# Editing a helical minibinder against the PH domain of Arabidopsis phospholipase D zeta 2

Target, the PH domain of Arabidopsis thaliana phospholipase D zeta 2: SKMKEGYVTVKHLRDVPGSDGVRCCLPTHCLGFFGTSWTKVWAVLKPGFLALLEDPFSGKLLDIMVFDTLGLQGTKESSEQPRLAEQVKEHNPLRFGFKVTSGDRTVRLRTTSSRKVKEWVKAVDEAGC

Starting binder, 63 residues: QRSEWERLLEQISELPGDREFRRRLEEARDAARGDPDIFRELLMPVVKEALAERERRRRARRQ

Structure prediction before any mutation:
Amino acid sequence: SKMKEGYVTVKHLRDVPGSDGVRCCLPTHCLGFFGTSWTKVWAVLKPGFLALLEDPFSGKLLDIMVFDTLGLQGTKESSEQPRLAEQVKEHNPLRFGFKVTSGDRTVRLRTTSSRKVKEWVKAVDEAGC
Amino acid sequence: QRSEWERLLEQISELPGDREFRRRLEEARDAARGDPDIFRELLMPVVKEALAERERRRRARRQ
């Protein structure tokens, strides 16, 4: 069952020259001089993962971030557990960002209002439980 | 098209989020190098194997 879905904008990471690499799996033009771009995608949040699709119609899967719920149970149960999602302070006050973490990978995302950022962050935390 | 991806995502939502499964998904994503058709082809056997393992565990518990 779905927990939340909607358009967000996701940050592409530039490939490291000469690496065996980890590439951004999203369709993108990487800006050669300054190295970043943002792409509108359809995000689908389900219990245990976040999927990014090219759009809601074609269904082409661009990325999937699987939360490590078994690893959290097996690691430790301290009061200072890492958050799966956090709001991010944007230099531009008309941008509303958050980040989502899966293992060692962190993905930067934007939406259209501060309220929607908070809704996404809460929903991701709930999907990780 | 859409129903195929919806089915795949539903199947993934039924699987445990363990470290090995996540590692295999990430390997498939990286090997696809941003091509969503290749990603689908690489992801399908990972999901199929995980579903088969879940089924084997269910049968073992039922005797």

The site centred on a nonpolar patch of the target's strands, including F49, A51, I64 and V66, bordered by the charged K46, K60, D63, D68 and R105. The binder's first helix lay against target K46 and F49, its second crossed I64 and V66, and its third met the stretch from K60 to D63.

All structures here were predicted, and the binding outcomes were computed from them rather than measured. Each step edited the template, meaning the best design up to that point.

## 1. S13L and R22N

Binder S13, in helix 1, rested against target K46 and F49, while R22, in helix 2, lay on target V66 and formed a salt bridge with D68. Predicted binding was far weaker, and the starting design remained the template. No reliable placement emerged, so the contacts could not show which edit was responsible.

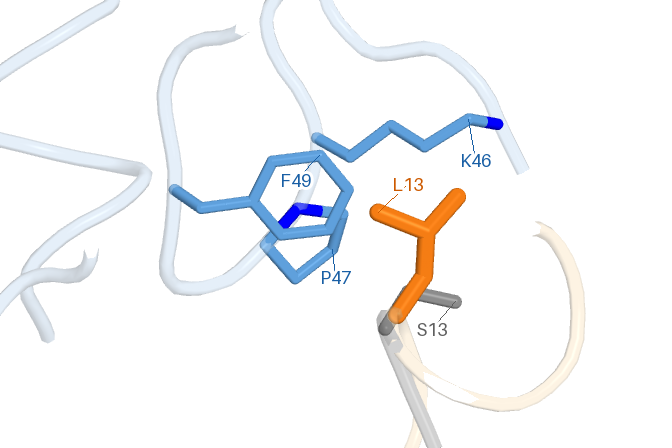
S13L overlaid on the template's pose, with the old side chain in gray, the new one in orange and target K46, P47 and F49 in blue. Dashes in these pictures mark polar contacts in a single prediction; a bond that most other predictions lack is treated as absent in the text.

## 2. S13A and L25V

The same serine became alanine, and binder L25, which covered target I64 and V66 from helix 2, became valine. This was a much better predicted binder and became the template.

A13 retained target K46, V25 retained target V66, and binder R22 gained a hydrogen bond to target S102. Both edited residues touched less than before. Smaller side chains may have let the helices settle more comfortably, and alanine also favors a helix more than serine does.

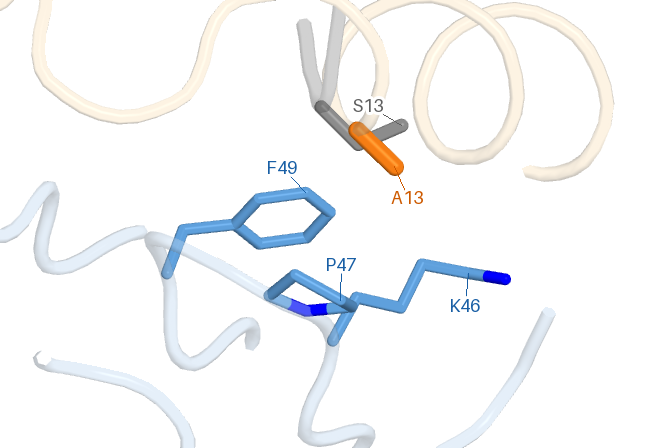
S13A beside target K46, P47 and F49.

## 3. W5L and F39M

In the new template, W5 in helix 1 touched target L61, and F39 in helix 3 lay against target D63 and I64. Replacing both aromatics was predicted to weaken binding greatly, and the pair was dropped. The variant had no dependable pose. Losing ring surface from two helices at once may have cost too much nonpolar contact.

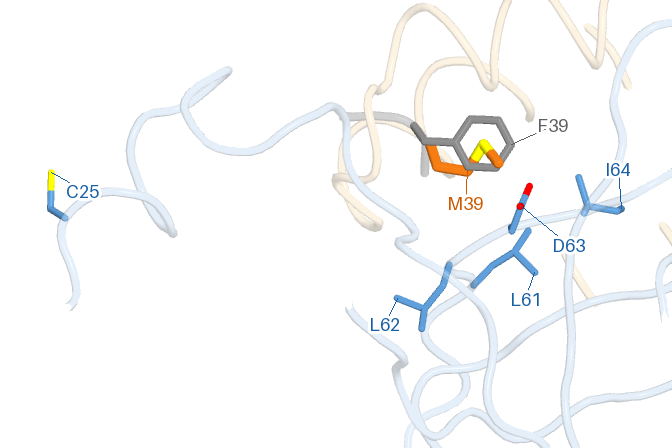
F39M near target L61, L62, D63 and I64.

## 4. F39M and A50G

The edit at binder F39, over target D63 and I64, returned alongside one at A50, a helix 3 residue with no persistent target contact. Predicted binding was sharply reduced, so the template stood.

The binder shifted, leaving M39 on target L61. Binder V25 reached target I64, but R22 lost its hydrogen bond to target S102. Flexible methionine probably located the helix less well than a flat ring, although glycine could also have destabilized that helix.

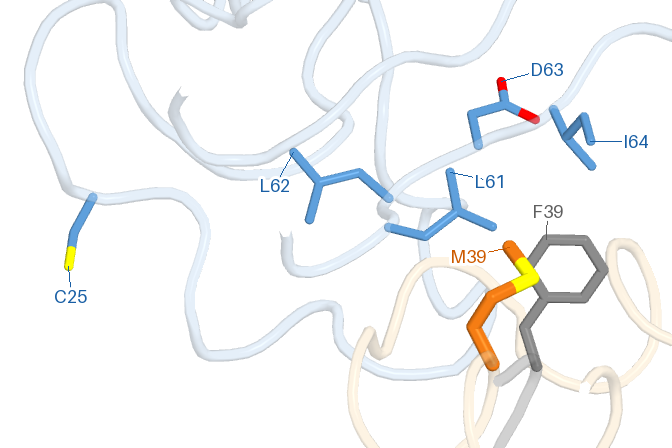
F39M with the target segment from L61 to I64.

## 5. W5V and P16L

Binder W5 touched target L61, and P16, in the loop after helix 1, touched target L70. The result was a poorer predicted binder and was not kept.

It adopted a different pose, with V5 against target L53 and F57 and L16 against target F49 and V66. The new leucine may have competed for the patch the helices normally covered, or valine, a poor helix former, may have fitted badly at position 5.

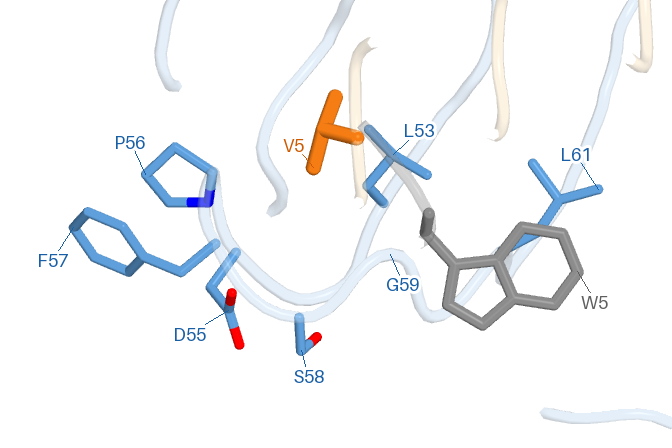
W5V among target L53, F57, G59 and L61.

## 6. I12L and R22N

Binder I12 sat on target F49. R22 ran along target V66 and D68, hydrogen bonding to the V66 backbone and to S102. These edits were predicted to weaken binding substantially and were discarded.

L12 still met target F49, whereas N22 only grazed target V66, F67 and D68. Asparagine seemed too short to replace the arginine's bonds in this template, though the altered branching at position 12 may also have mattered.

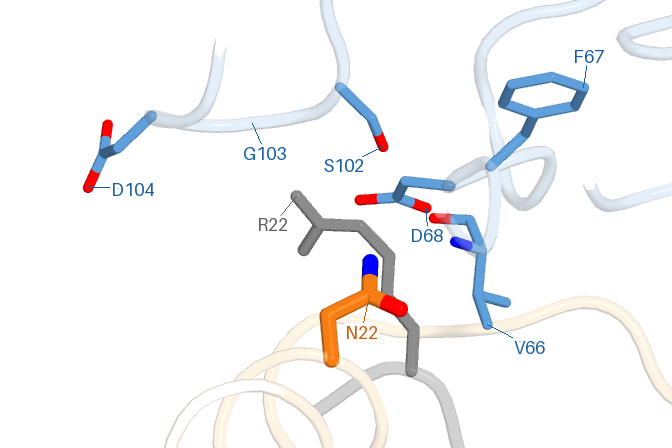
R22N near target V66, F67, D68 and S102.

## 7. S3L and F39I

Binder S3 made a hydrogen bond to the backbone of target S58, and F39 leaned on target D63 and I64. Predicted binding was much weaker, leaving the template as it was.

The complex could not be modelled with confidence. Leucine lacks serine's hydroxyl, and isoleucine branches close to the backbone without offering a flat face, so either edit could have contributed.

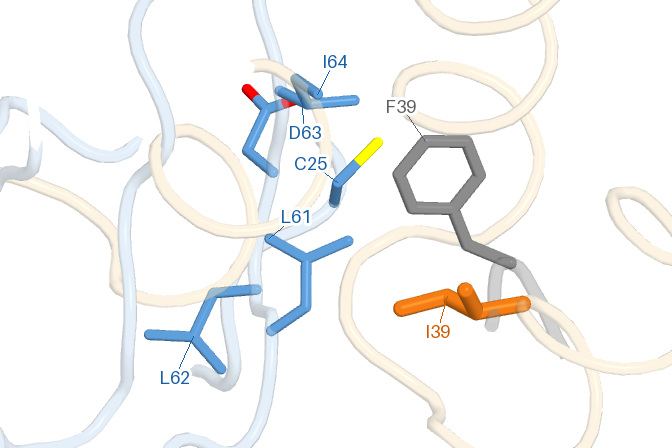
F39I overlaid on the template's pose beside target L61, L62, D63 and I64.

## 8. R22P and R29P

Both arginines belonged to binder helix 2. R22 bonded to target S102 and the V66 backbone, while R29 paired with target D63, bonded to the I64 backbone and lay against the like-charged R105. The double proline variant was a far poorer predicted binder and was set aside.

It found no convincing position on the target. Proline lacks the backbone NH needed within a helix, so the edits probably disrupted helix 2 as well as removing its polar contacts.

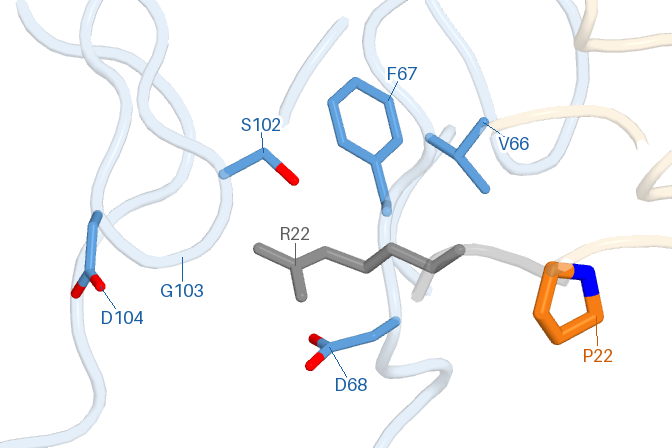
R22P overlaid on the template's pose near target V66, D68 and S102.

## 9. G17K and M44Q

Binder G17, in the loop between the first two helices, only brushed target F67, D68 and L70. M44, in helix 3, had no lasting contact. Predicted binding was greatly improved, and both edits entered the template.

K17 lay along target G48 and V66 and hydrogen bonded to the P47 backbone, while Q44 stayed off the interface. Binder L9 gained target V44, V25 regained target I64, and E10 bonded to the backbone of target S1, although R22 lost its earlier bond to target S102. The lysine plausibly gave the loop an anchor, but an indirect contribution from Q44 could not be excluded.

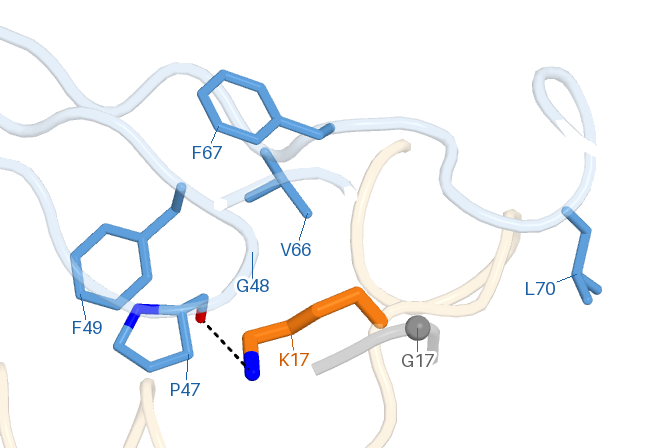
G17K beside target P47, G48, F49 and V66.

## 10. W5M and R22N

Binder W5 now touched target G59, and R22 lay over target V66 and D68 with a hydrogen bond to the S102 backbone. Predicted binding was essentially unchanged, and the template was retained.

M5 met target G59 and L61, N22 kept target V66, and binder L9 lost target V44. Arginine at 22 was therefore dispensable in this setting. Perhaps K17 now secured that region, or methionine made up for the loss.

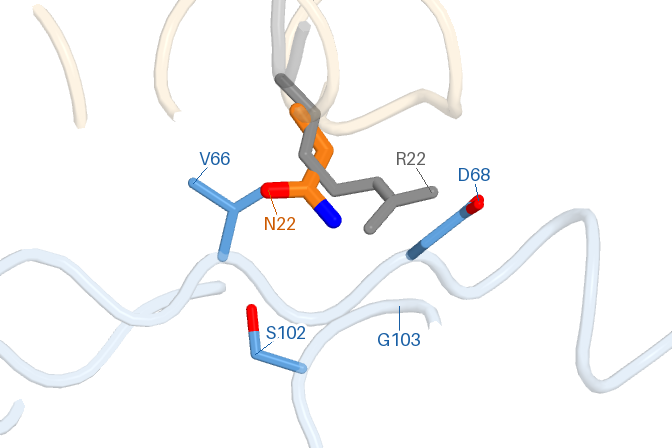
R22N with target V66, D68, S102 and G103.

## 11. I12F and A13L

These neighbours in binder helix 1 touched target F49 and K46, respectively. Enlarging both made predicted binding far weaker, and neither edit was kept.

F12 spread across target F49, I64 and V66, and L13 touched target K46 and F49. However, binder L9 lost target K46, and E10 lost both its salt bridge to that lysine and its bond to the target S1 backbone. The added bulk probably pushed helix 1 out of its seat.

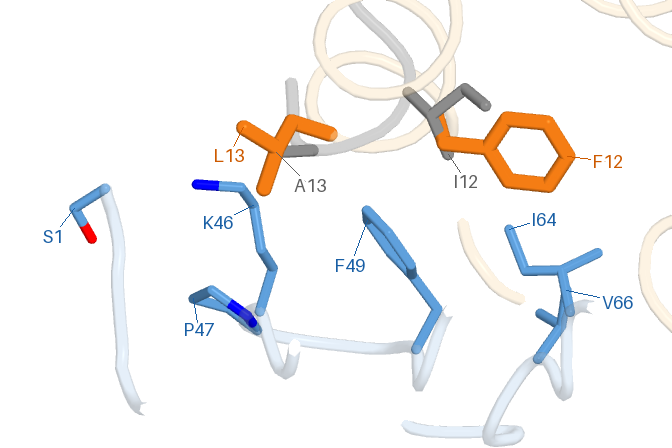
I12F and A13L near target S1, K46, F49, I64 and V66.

## 12. F39Y and L43Y

Binder F39 covered the target from L61 to I64, while L43, a turn further along, skimmed target L61 and I64. The two tyrosines were predicted to weaken binding greatly and were dropped.

Y39 touched target L62 and D63 and bonded to the I64 backbone, and Y43 settled on target L61 and I64. Binder R2 and A13 also gained target E5 and F49, respectively. Yet binder K17 lost its bond to target P47, F21 left target V66, and V25 left target I64. Accommodating a bulkier helix 3 seemingly came at the expense of the loop and helix 2.

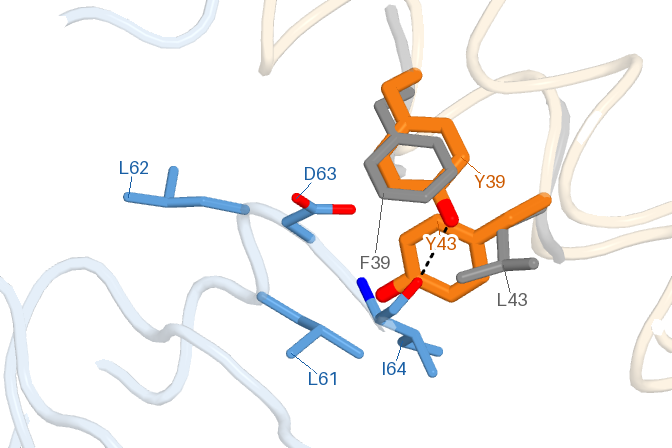
F39Y and L43Y beside target L61 to I64, with the template overlaid on the variant's pose.

## 13. I12R and F21L

Binder I12 rested on target F49, and F21, in helix 2, on target V66. Predicted binding was severely reduced, so the template stayed. No trustworthy pose was obtained. Arginine would have brought a charge onto the nonpolar patch, a likely penalty, and the smaller leucine may have left a gap.

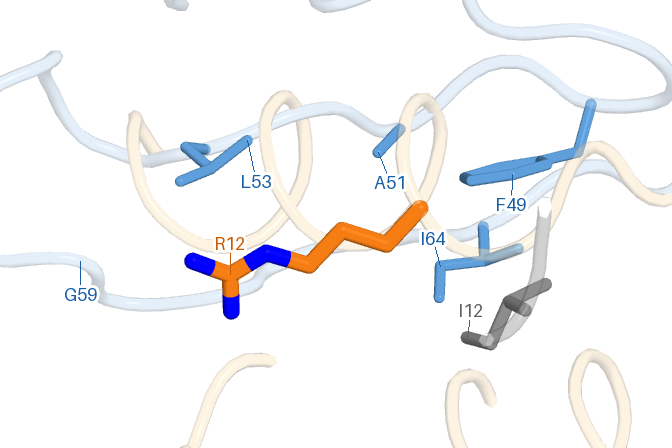
I12R overlaid on the template's pose near target F49, A51, L53 and I64.

## 14. E10K and F39Y

Binder E10 paired with target K46 and bonded to the S1 backbone, while F39 spanned target L61 to I64. This was a much poorer predicted binder and was not carried forward.

Its placement was uncertain. The charge reversal presumably turned attraction to target K46 into repulsion, and the tyrosine hydroxyl may have been awkward to accommodate.

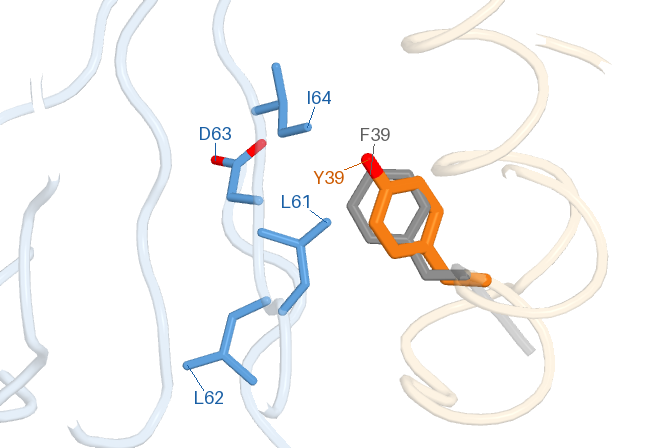
F39Y overlaid on the template's pose with target L61, L62, D63 and I64.

## 15. W5L and E26D

Binder W5 touched target G59, and E26, in helix 2, formed a salt bridge with target R105. Predicted binding was stronger, and this variant became the template.

L5 nestled among target L53, G59 and L61, while D26 made only glancing contact with target I64 and R105. Binder R2 reached target L53, E6 paired with target K46, and the K17 backbone bonded to that of target T69, although binder L9 lost target V44. A closer fit of helix 1 may have outweighed the lost salt bridge. This also made F39M the likelier liability in step 3, though the template had since changed.

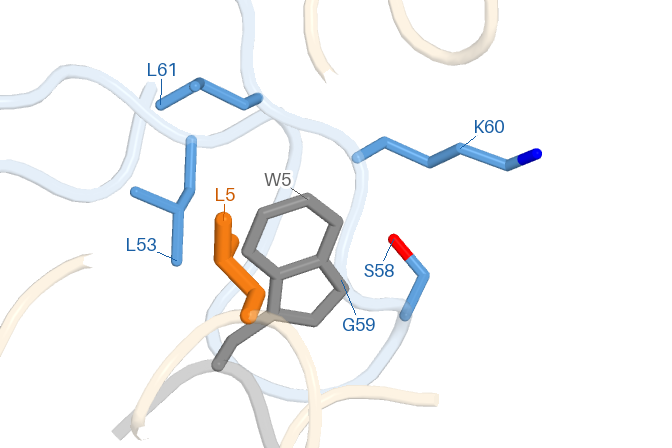
W5L among target L53, G59, K60 and L61.

## 16. R19K and R33W

Binder R19, in helix 2, lightly touched target D68 and L70, and R33, in the following loop, brushed target R14 and P17. Predicted binding stayed about the same, and the edits were not adopted. K19 kept the same faint contacts and W33 merely grazed target C24, suggesting that both positions were too peripheral to matter much.

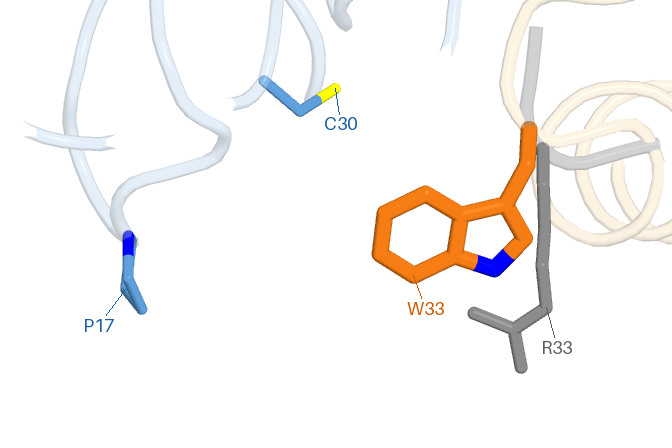
R33W with target P17 and C30.

## 17. L5K and R19K

Binder L5 sat against target L53, G59 and L61, and R19 lay at the fringe near target D68 and L70. Predicted binding was far weaker, and the template was kept.

The variant could not be placed reliably. Since R19K had been tolerated in step 16, the likelier cause was the lysine's charge at position 5, between two target leucines.

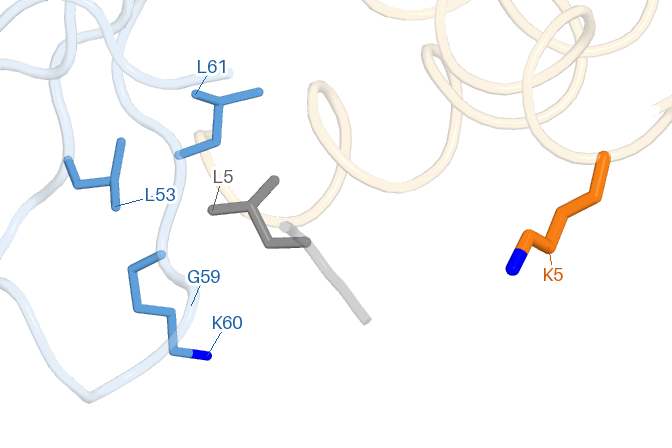
L5K overlaid on the template's pose near target L53, G59, K60 and L61.

## The resulting design

The best design came from step 15 and carried W5L, S13A, G17K, L25V, E26D and M44Q. It was a far better predicted binder than the starting design, with a confidently modelled interface.

Final sequence: QRSELERLLEQIAELPKDREFRRRVDEARDAARGDPDIFRELLQPVVKEALAERERRRRARRQ

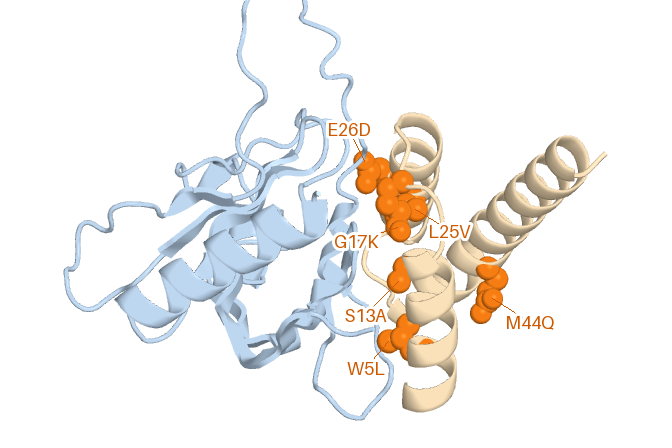
The whole complex, with the target in pale blue, the binder in pale orange and the side chains that differ from the start as orange spheres.

## What this target wants from a binder

Because edits came in pairs, preferences at single positions remained inferences. The predictions favored closely fitted nonpolar cover for the target's strands: binder L5 by target L53 and L61, L9 and I12 on target F49, F21 and V25 on target V66, and F39 along target L61 to I64. Position 13 was best left small, and every variant that replaced F39 was a much poorer predicted binder.

Around that core, the favored design had complementary polar groups. Binder E6 and E10 paired with target K46, R29 with target D63, D37 with target K60, and R22 with target D68, although R22 was replaceable in one setting. A lysine at binder position 17 reached the target backbone at P47.

The predictions disfavored variants with positive charges at binder positions 5, 10 or 12, prolines in helix 2, or extra bulk at 12 and 13 or at 39 and 43. Those bulkier pairs made new local contacts while others were lost, so the fit of the whole interface appeared to count for more than the reach of any one side chain.